An exposed phenylalanine on a target helix sat at the centre of this site, ringed by side chains from the binder's CDR loops. The target was a putative transcription regulator from Loigolactobacillus, and the binder was a nanobody.

Target: MDNYTLGNSVSLKLLNDKWAGIIIANLDETPSDFMNLREKVHGLSTLNLFNEVSKLNQFNLLDLTEDRRIALTNSGSSFKNILSELNRWGNQHANLKLVAEY

Starting nanobody: QVQLQESGGGLVQAGGSLRLSCAASGNISSIRLMGWYRQAPGKERELVASILSFWLTHYADSVKGRFTISRDNAKNTVYLQMNSLKPEDTAVYYCAAQNSPSFGSNVLGEENFDYWGQGTQVTVSS

Predicted starting complex, target first:
Amino acid sequence: MDNYTLGNSVSLKLLNDKWAGIIIANLDETPSDFMNLREKVHGLSTLNLFNEVSKLNQFNLLDLTEDRRIALTNSGSSFKNILSELNRWGNQHANLKLVAEY
Amino acid sequence: QVQLQESGGGLVQAGGSLRLSCAASGNISSIRLMGWYRQAPGKERELVASILSFWLTHYADSVKGRFTISRDNAKNTVYLQMNSLKPEDTAVYYCAAQNSPSFGSNVLGEENFDYWGQGTQVTVSS
């Protein structure tokens, strides 16, 4: 598998994960209380939140600190910027009527 | 290459307590998710508890409030404190660790754990 194909495979799987994107969007590099994240994603079950945080941690996009806080890594913050740019592009160029019906 | 060694199993009366230990050694720098599974005779192996990092935990419904999983930062050791034990808790308890990232919807599936200990027997008499 070449580097281009591998990079796209990983990135697209992360982009296709709605809750991963929402979690990343609600974090930054400054550690914050995990319960704040829980409140912001209350539509996600406790088990599914565990699963999503575990995936993001294993991909080195976020860290859990010993004082029960959570923060993006440098890689996580970089991916958050990519998501922000995709959202900006969508708002400016995509037919939002079709997207909003999802 | 990760090795997991369980200890702390044994025979205990119903209502009693045991503390299991799982020591990890080898190339452990990439191990972030660890957990405990158990298998009773004639039954499938089932998740008991898991821990990500040092504090984010998940428990099977059957053990919530009675069992506590924890992790010692310095010793690369995961513990399972088992209180209020019942005969139904009788099983071989296995420590497991996940090395590779998974995109699956169930991170806690057995197939996602790369390393397993040999098991320690817990027997709860009535």
């Amino acid at each position: 598998m070449d580097n281009y194909t591998l990079g796209n495979s990983v990135s697209l799987k992360l982009l296709n994960d709605k809750w991963a994107g929402i979690i990343i969007a609600n974090l930054d590099e400054t550690p914050s209380d995990f319960m704040n994240l829980r409140e912001k994603v209350h539509g996600l079950s406790t088990l599914n939140l565990f699963n999503e945080v575990s995936k993001l941690n294993q991909f080195n996009l976020l860290d859990l600190t010993e004082d029960r806080r959570i923060a993006l890594t440098n890689s996580g913050s970089s991916f958050k910027n990519i998501l922000s740019e995709l959202n900006r592009w969508g708002n400016q160029h995509a037919n939002l009527k079709l997207v909003a019906e999802y | 290459q990760v090795q997991l060694q369980e200890s702390g199993g044994g025979l205990v009366q119903a209502g009693g307590s045991l503390r299991l230990s799982c020591a990890a050694s080898g190339n452990i720098s990439s191990i972030r998710l660890m957990g405990w599974y158990r298998q009773a005779p004639g039954k499938e192996r089932e998740l008991v508890a898991s821990i990500l990092s040092f504090w984010l935990t998940h428990y099977a419904d059957s053990v919530k409030g009675r069992f506590t999983i924890s992790r010692d930062n310095a010793k690369n050791t995961v513990y399972l404190q088992m209180n209020s034990l019942k005969p139904e808790d009788t099983a071989v308890y296995y420590c497991a660790a996940q090395n590779s990232p998974s995109f699956g919807s169930n991170v806690l599936g057995e197939e996602n754990f790369d390393y397993w200990g040999q098991g320690t027997q817990v027997t709860v008499s009535s």

Every structure and effect here came from a computer prediction, and none was measured. Numbering runs sequentially along each chain, without an antibody scheme, and all mutations are the binder's.

That phenylalanine, target F50, met binder L33, L52, L56, H58 and L108. On one side, binder W55 lay against target F34 and L64. On the other, binder F103 reached target V10, K13, L14 and F59. This design was the current lead at the outset.

Trial 1, T57Y+Q98S+V107L, sharply decreased predicted affinity. Binder position 57 still only grazed target F50, S98 kept the hydrogen bond to target Q58, and L107 reached target K55 as well as N51. These contacts did not explain the drop.

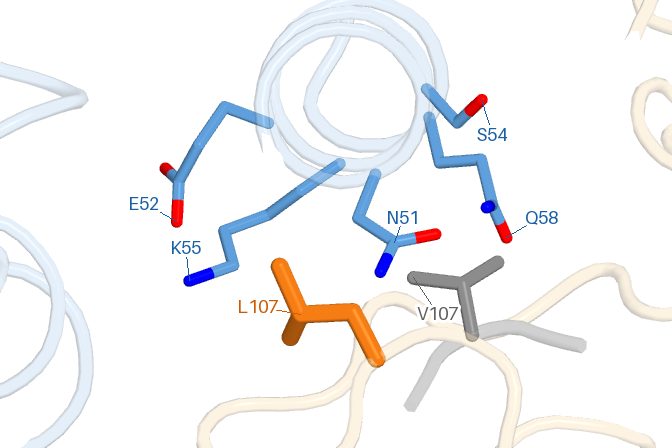
V107L near target N51 and K55, with the old side chain gray, the new one orange and target residues blue. Here and below, any dashes link polar atoms that lie close in one sampled model; the description keeps to bonds found in a majority of the models.

Trial 2, L52V+T57S+N106S, left predicted affinity about the same. The shorter V52 lost target V53 but kept leucine's other partners, and both serines stayed peripheral. A smaller hydrophobic residue seemed adequate at 52.

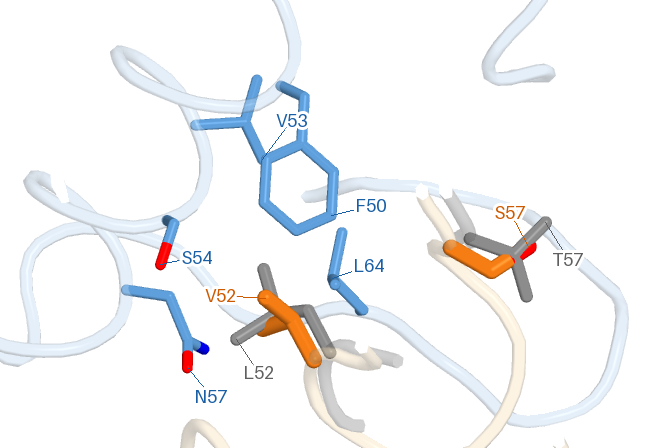
L52V and T57S with target F50, V53, S54, N57 and L64.

In trial 3, H58F+S100K made no real difference to predicted affinity. Binder F58 added target T46 to the L47 and F50 contacts histidine had made. K100, like the serine before it, only brushed target Q58.

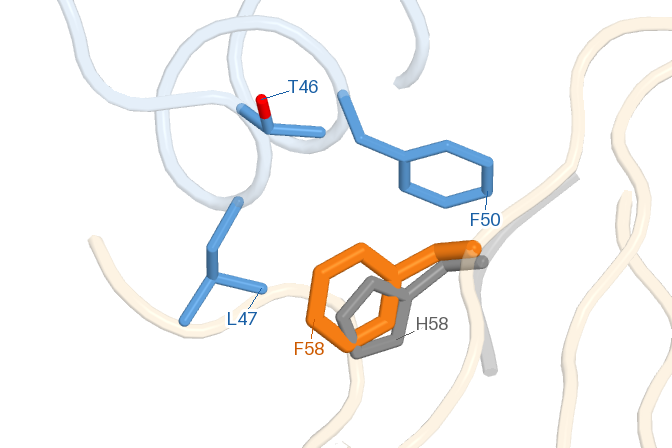
H58F beside target T46, L47 and F50.

With S100G+P101A in trial 4, predicted affinity held steady. Alanine rested against target Q58 and F59 as proline had, and binder position 100 remained marginal, so the proline ring appeared dispensable.

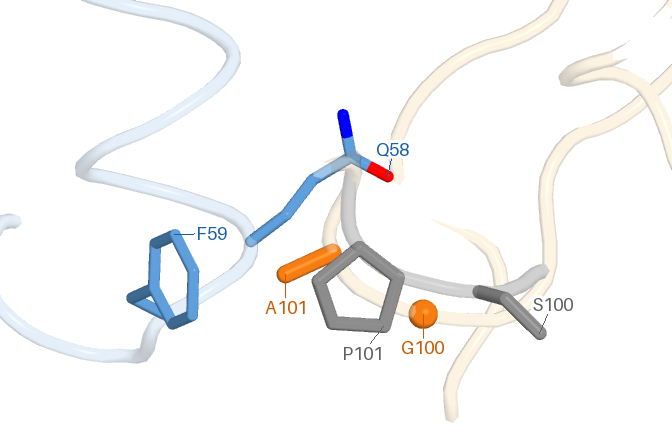
P101A and S100G next to target Q58 and F59.

Trial 5, S53G+F54K, increased predicted affinity. Binder F54 had leaned on the acidic target E66, and lysine kept that contact while adding a salt bridge. G53 drew back from target L64, and binder W55 lost its contact with E66. Charge pairing or glycine's backbone freedom may have helped, but the two were not separated. This became the current lead.

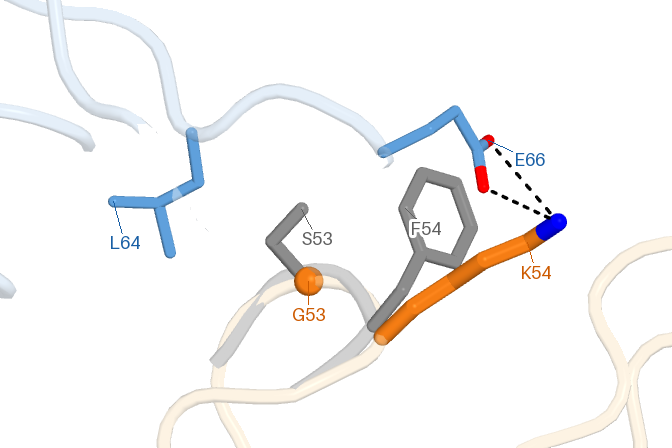
F54K and S53G with target L64 and E66.

Trial 6 introduced G104Q+S105H+L108S, and predicted affinity hardly moved. The binder gave up the S105 backbone hydrogen bond and V107 contact with target N51, plus the L108 contact with target F50, while Q104 found no stable partner. Those CDR3 interactions were apparently expendable.

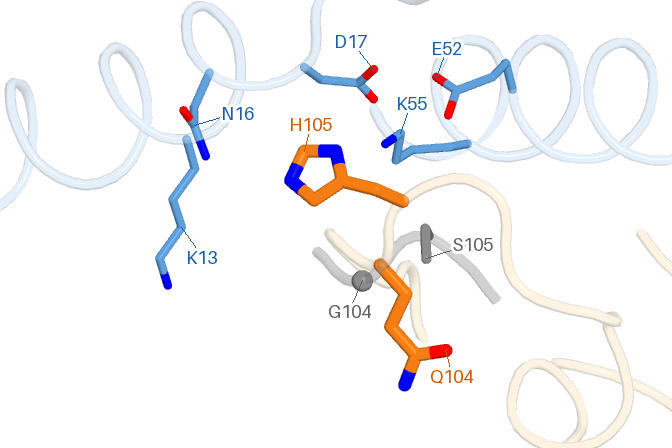
S105H and G104Q near target K13, E52 and K55.

In trial 7, K54P+H58F+G109R increased predicted affinity. Proline gave up the salt bridge to target E66, F58 again added target T46, and R109 made no lasting contact. Elsewhere, binder R32 gained a hydrogen bond to target N60, and the V107 backbone gained one to target N51. Since H58F had been part of a neutral pair, proline may have helped by stiffening the CDR2 turn, though no mutation was isolated. All three joined G53 in the current lead.

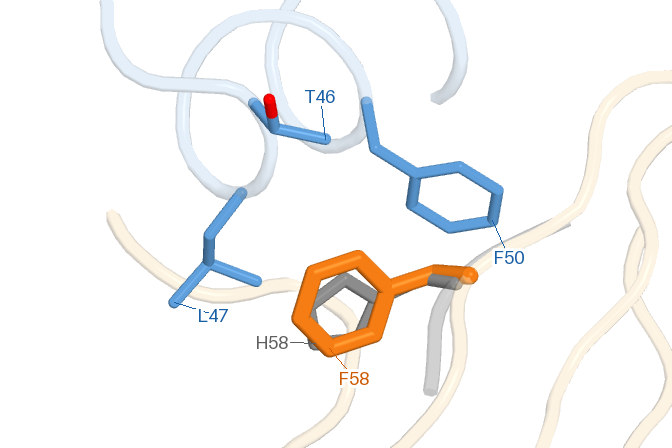
H58F against target T46, L47 and F50.

Trial 8, L33E+S102D+V107S, brought a large decrease in predicted affinity. New hydrogen bonds formed from E33 to target S54, from the D102 backbone to target Q58, and from S107 to target N51 and S54. However, valine's packing against target N51, S54 and K55 disappeared, as did the bonds from binder R32 to N60 and Q98 to Q58. A carboxylate beside target F50 may have cost more in lost hydration than the new bonds repaid.

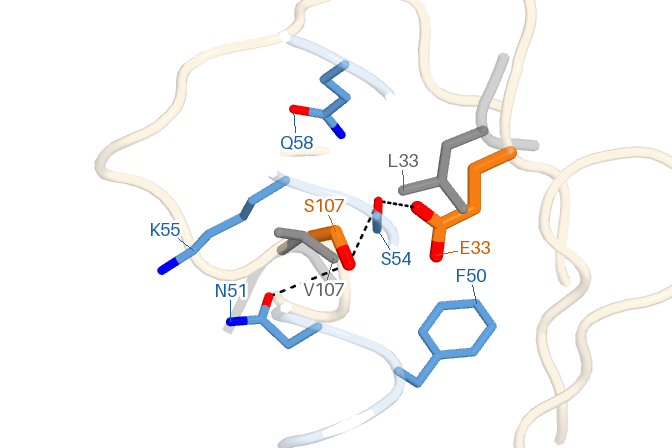
V107S and L33E with target F50, N51, S54 and K55.

After G104S+N112Y in trial 9, predicted affinity was essentially unchanged. The S104 backbone bonded to target K55, which glycine had only skimmed, while binder V107 lost target S54 and K55, perhaps an even trade. Position 112 stayed out of the interface.

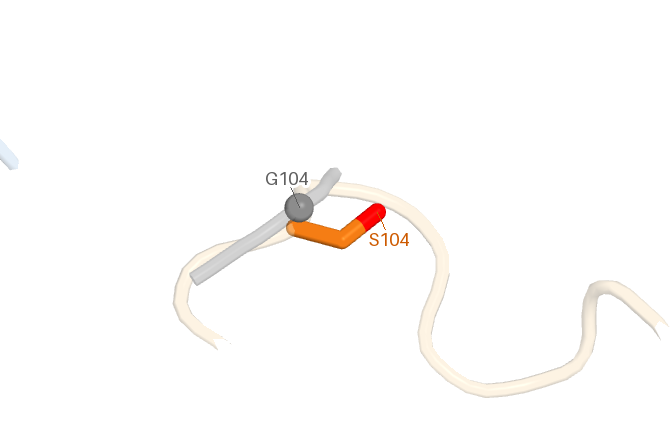
G104S, with no target residue close enough to draw.

Trial 10, L33A+F103L+N106S, decreased predicted affinity steeply. A33 no longer reached target F50, and L103 kept target K13 and F59 but lost V10. N106S had been tolerated in trial 2, so the lost hydrophobic contacts were the likelier cause.

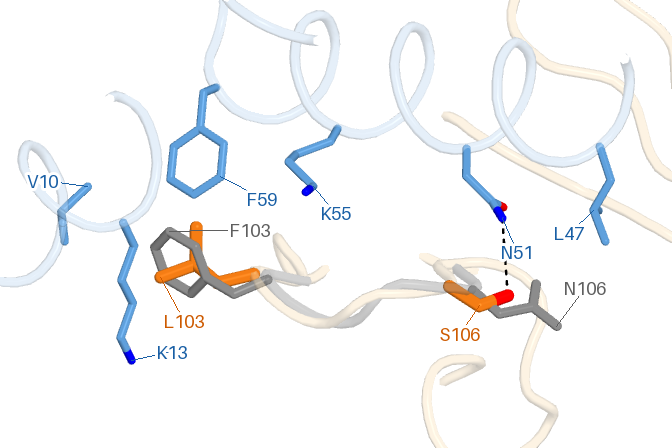
F103L and N106S with target V10, K13, N51 and F59.

Trial 11 tested S102T+S105G, with little effect on predicted affinity. Threonine stayed at the fringe of target K55 and F59, as serine had. Glycine lost the backbone hydrogen bond to target N51, again suggesting that this bond mattered little.

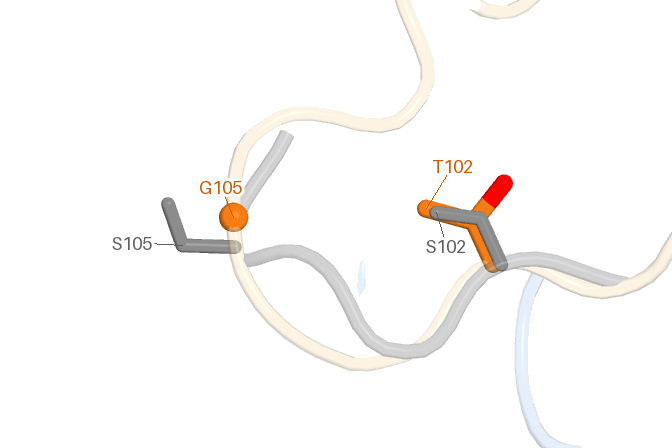
S102T and S105G, with no target residue near enough to show.

With L52G+F103Y in trial 12, predicted affinity decreased. Glycine removed a side chain that had spanned target F50, V53, S54, N57 and L64, probably leaving a gap that valine had largely filled. Y103 lost target V10, perhaps because its hydroxyl suited that nonpolar spot poorly. Either change could have been responsible.

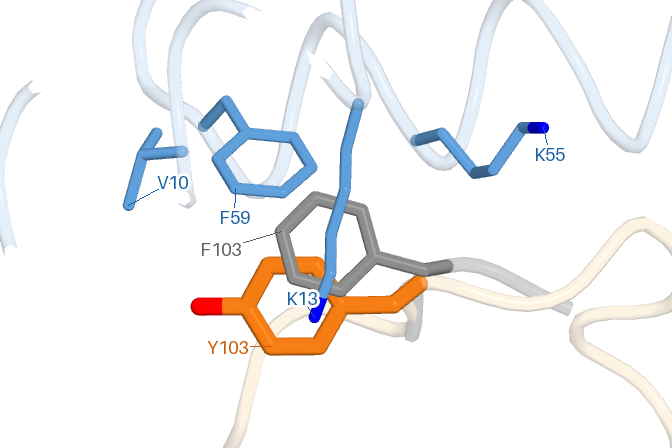
F103Y among target V10, K13, K55 and F59.

Trial 13, F58L+L108E, kept predicted affinity roughly level. Leucine covered target T46, L47 and F50 just as phenylalanine had, so a ring seemed unnecessary there. Binder position 108 switched from target F50 to L47, accepting a polar residue as it had in trial 6.

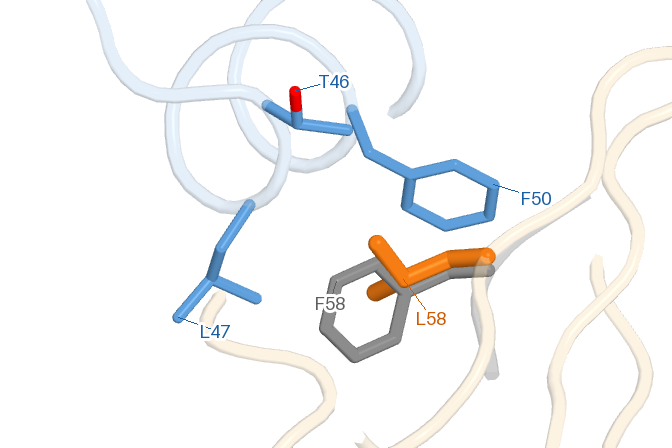
F58L beside target T46, L47 and F50.

In trial 14, L56V+P101Y+F103M greatly decreased predicted affinity. V56 retained target F50 and L64 but fell short of F34 and V53, and M103 lost target V10. Y101 kept proline's partners, target Q58 and F59. Thinner hydrophobic packing was a plausible cause, although tyrosine's bulk could not be excluded.

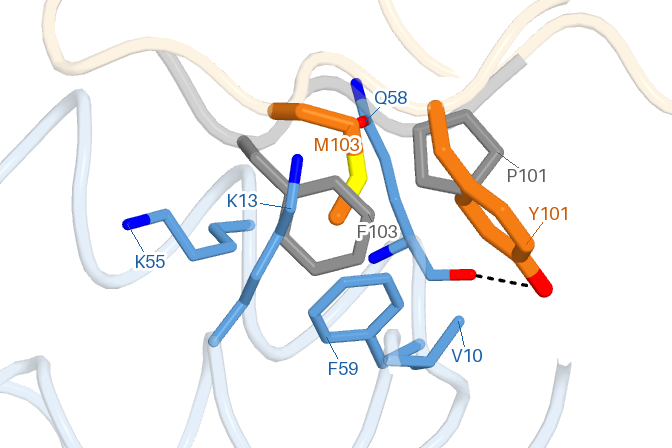
F103M and P101Y with target V10, K13, Q58 and F59.

Trial 15 paired L33Y+L56I, and predicted affinity decreased heavily. Both leucines had touched target F50, but the mutant could not be placed reliably, so its contacts were unknown. Crowding by a large ring or a beta-branched side chain was only a guess.

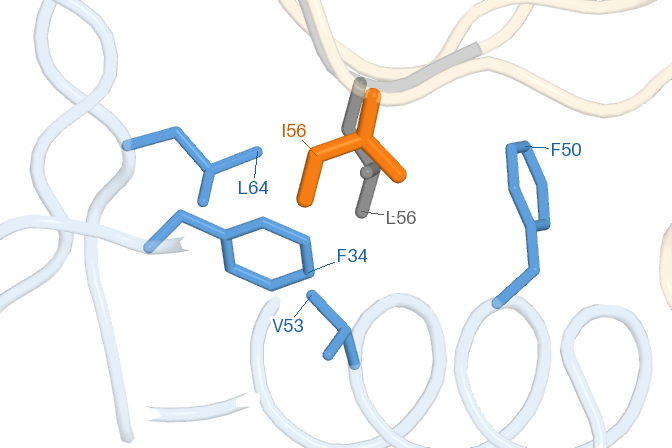
L56I with target F34, F50, V53 and L64.

Trial 16, P54L+S102Y+L108Y, gave a large decrease in predicted affinity. L54 lost proline's slight contact with target L64, and Y102 remained peripheral. Y108 spread from target F50 onto L47 and N51, while binder F103 lost target V10 and binder V107 lost target S54 and K55. The tyrosines may have displaced CDR3, or removing proline may have loosened CDR2.

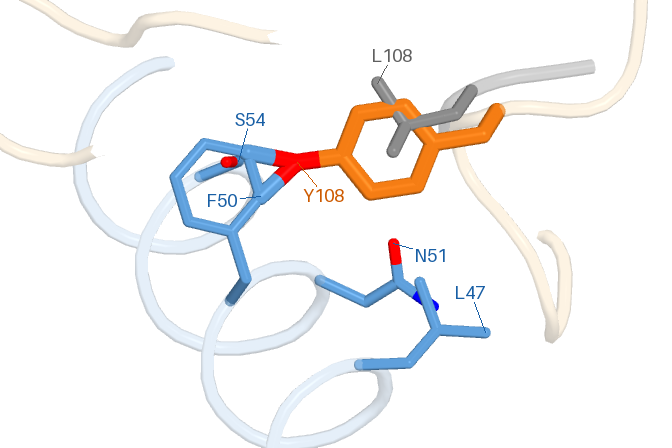
L108Y near target L47, F50, N51 and S54.

The best design overall came from trial 7 and carried S53G+F54P+H58F+G109R relative to the start. Its predicted affinity was higher than the starting nanobody's, and its interface was modelled with moderate confidence.

Final nanobody: QVQLQESGGGLVQAGGSLRLSCAASGNISSIRLMGWYRQAPGKERELVASILGPWLTFYADSVKGRFTISRDNAKNTVYLQMNSLKPEDTAVYYCAAQNSPSFGSNVLREENFDYWGQGTQVTVSS

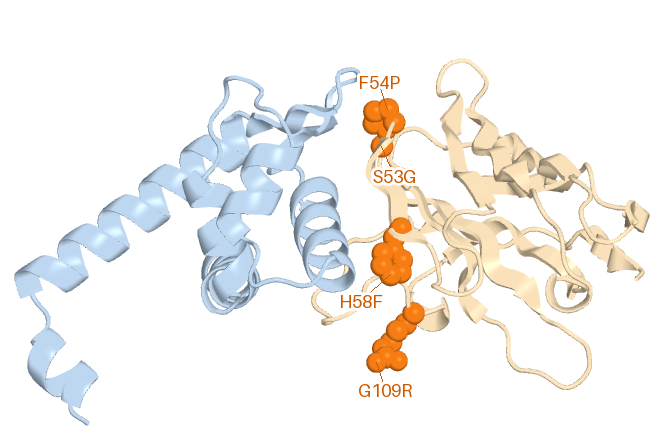
The final complex, with the target pale blue, the binder pale orange and side chains that differ from the start as orange spheres.

The predictions favored a binder that covered target F50 and neighbouring F34, V53 and L64 with well-fitted hydrophobic side chains. That meant leucine at binder 33 and 56, and leucine or valine at 52, while 58 accepted histidine, phenylalanine or leucine. They also favored F103, the only residue tried there that reached target V10, and valine at 107. These preferences were inferred from combined mutations. Binder R32 and W55 supplied packing and hydrogen bonds to the target backbone but were never varied.

In the CDR2 turn, the favored design had glycine and proline at 53 and 54 and did without a salt bridge to target E66. Binder positions 100, 104 and 105 were forgiving. The predictions disfavored designs that put charge, bulk or too small a residue at 33, stripped 52 to glycine, replaced L56, F103 or V107, or crowded CDR3 with tyrosines. Extra hydrogen bonds or contacts alone were no reliable route to higher predicted affinity.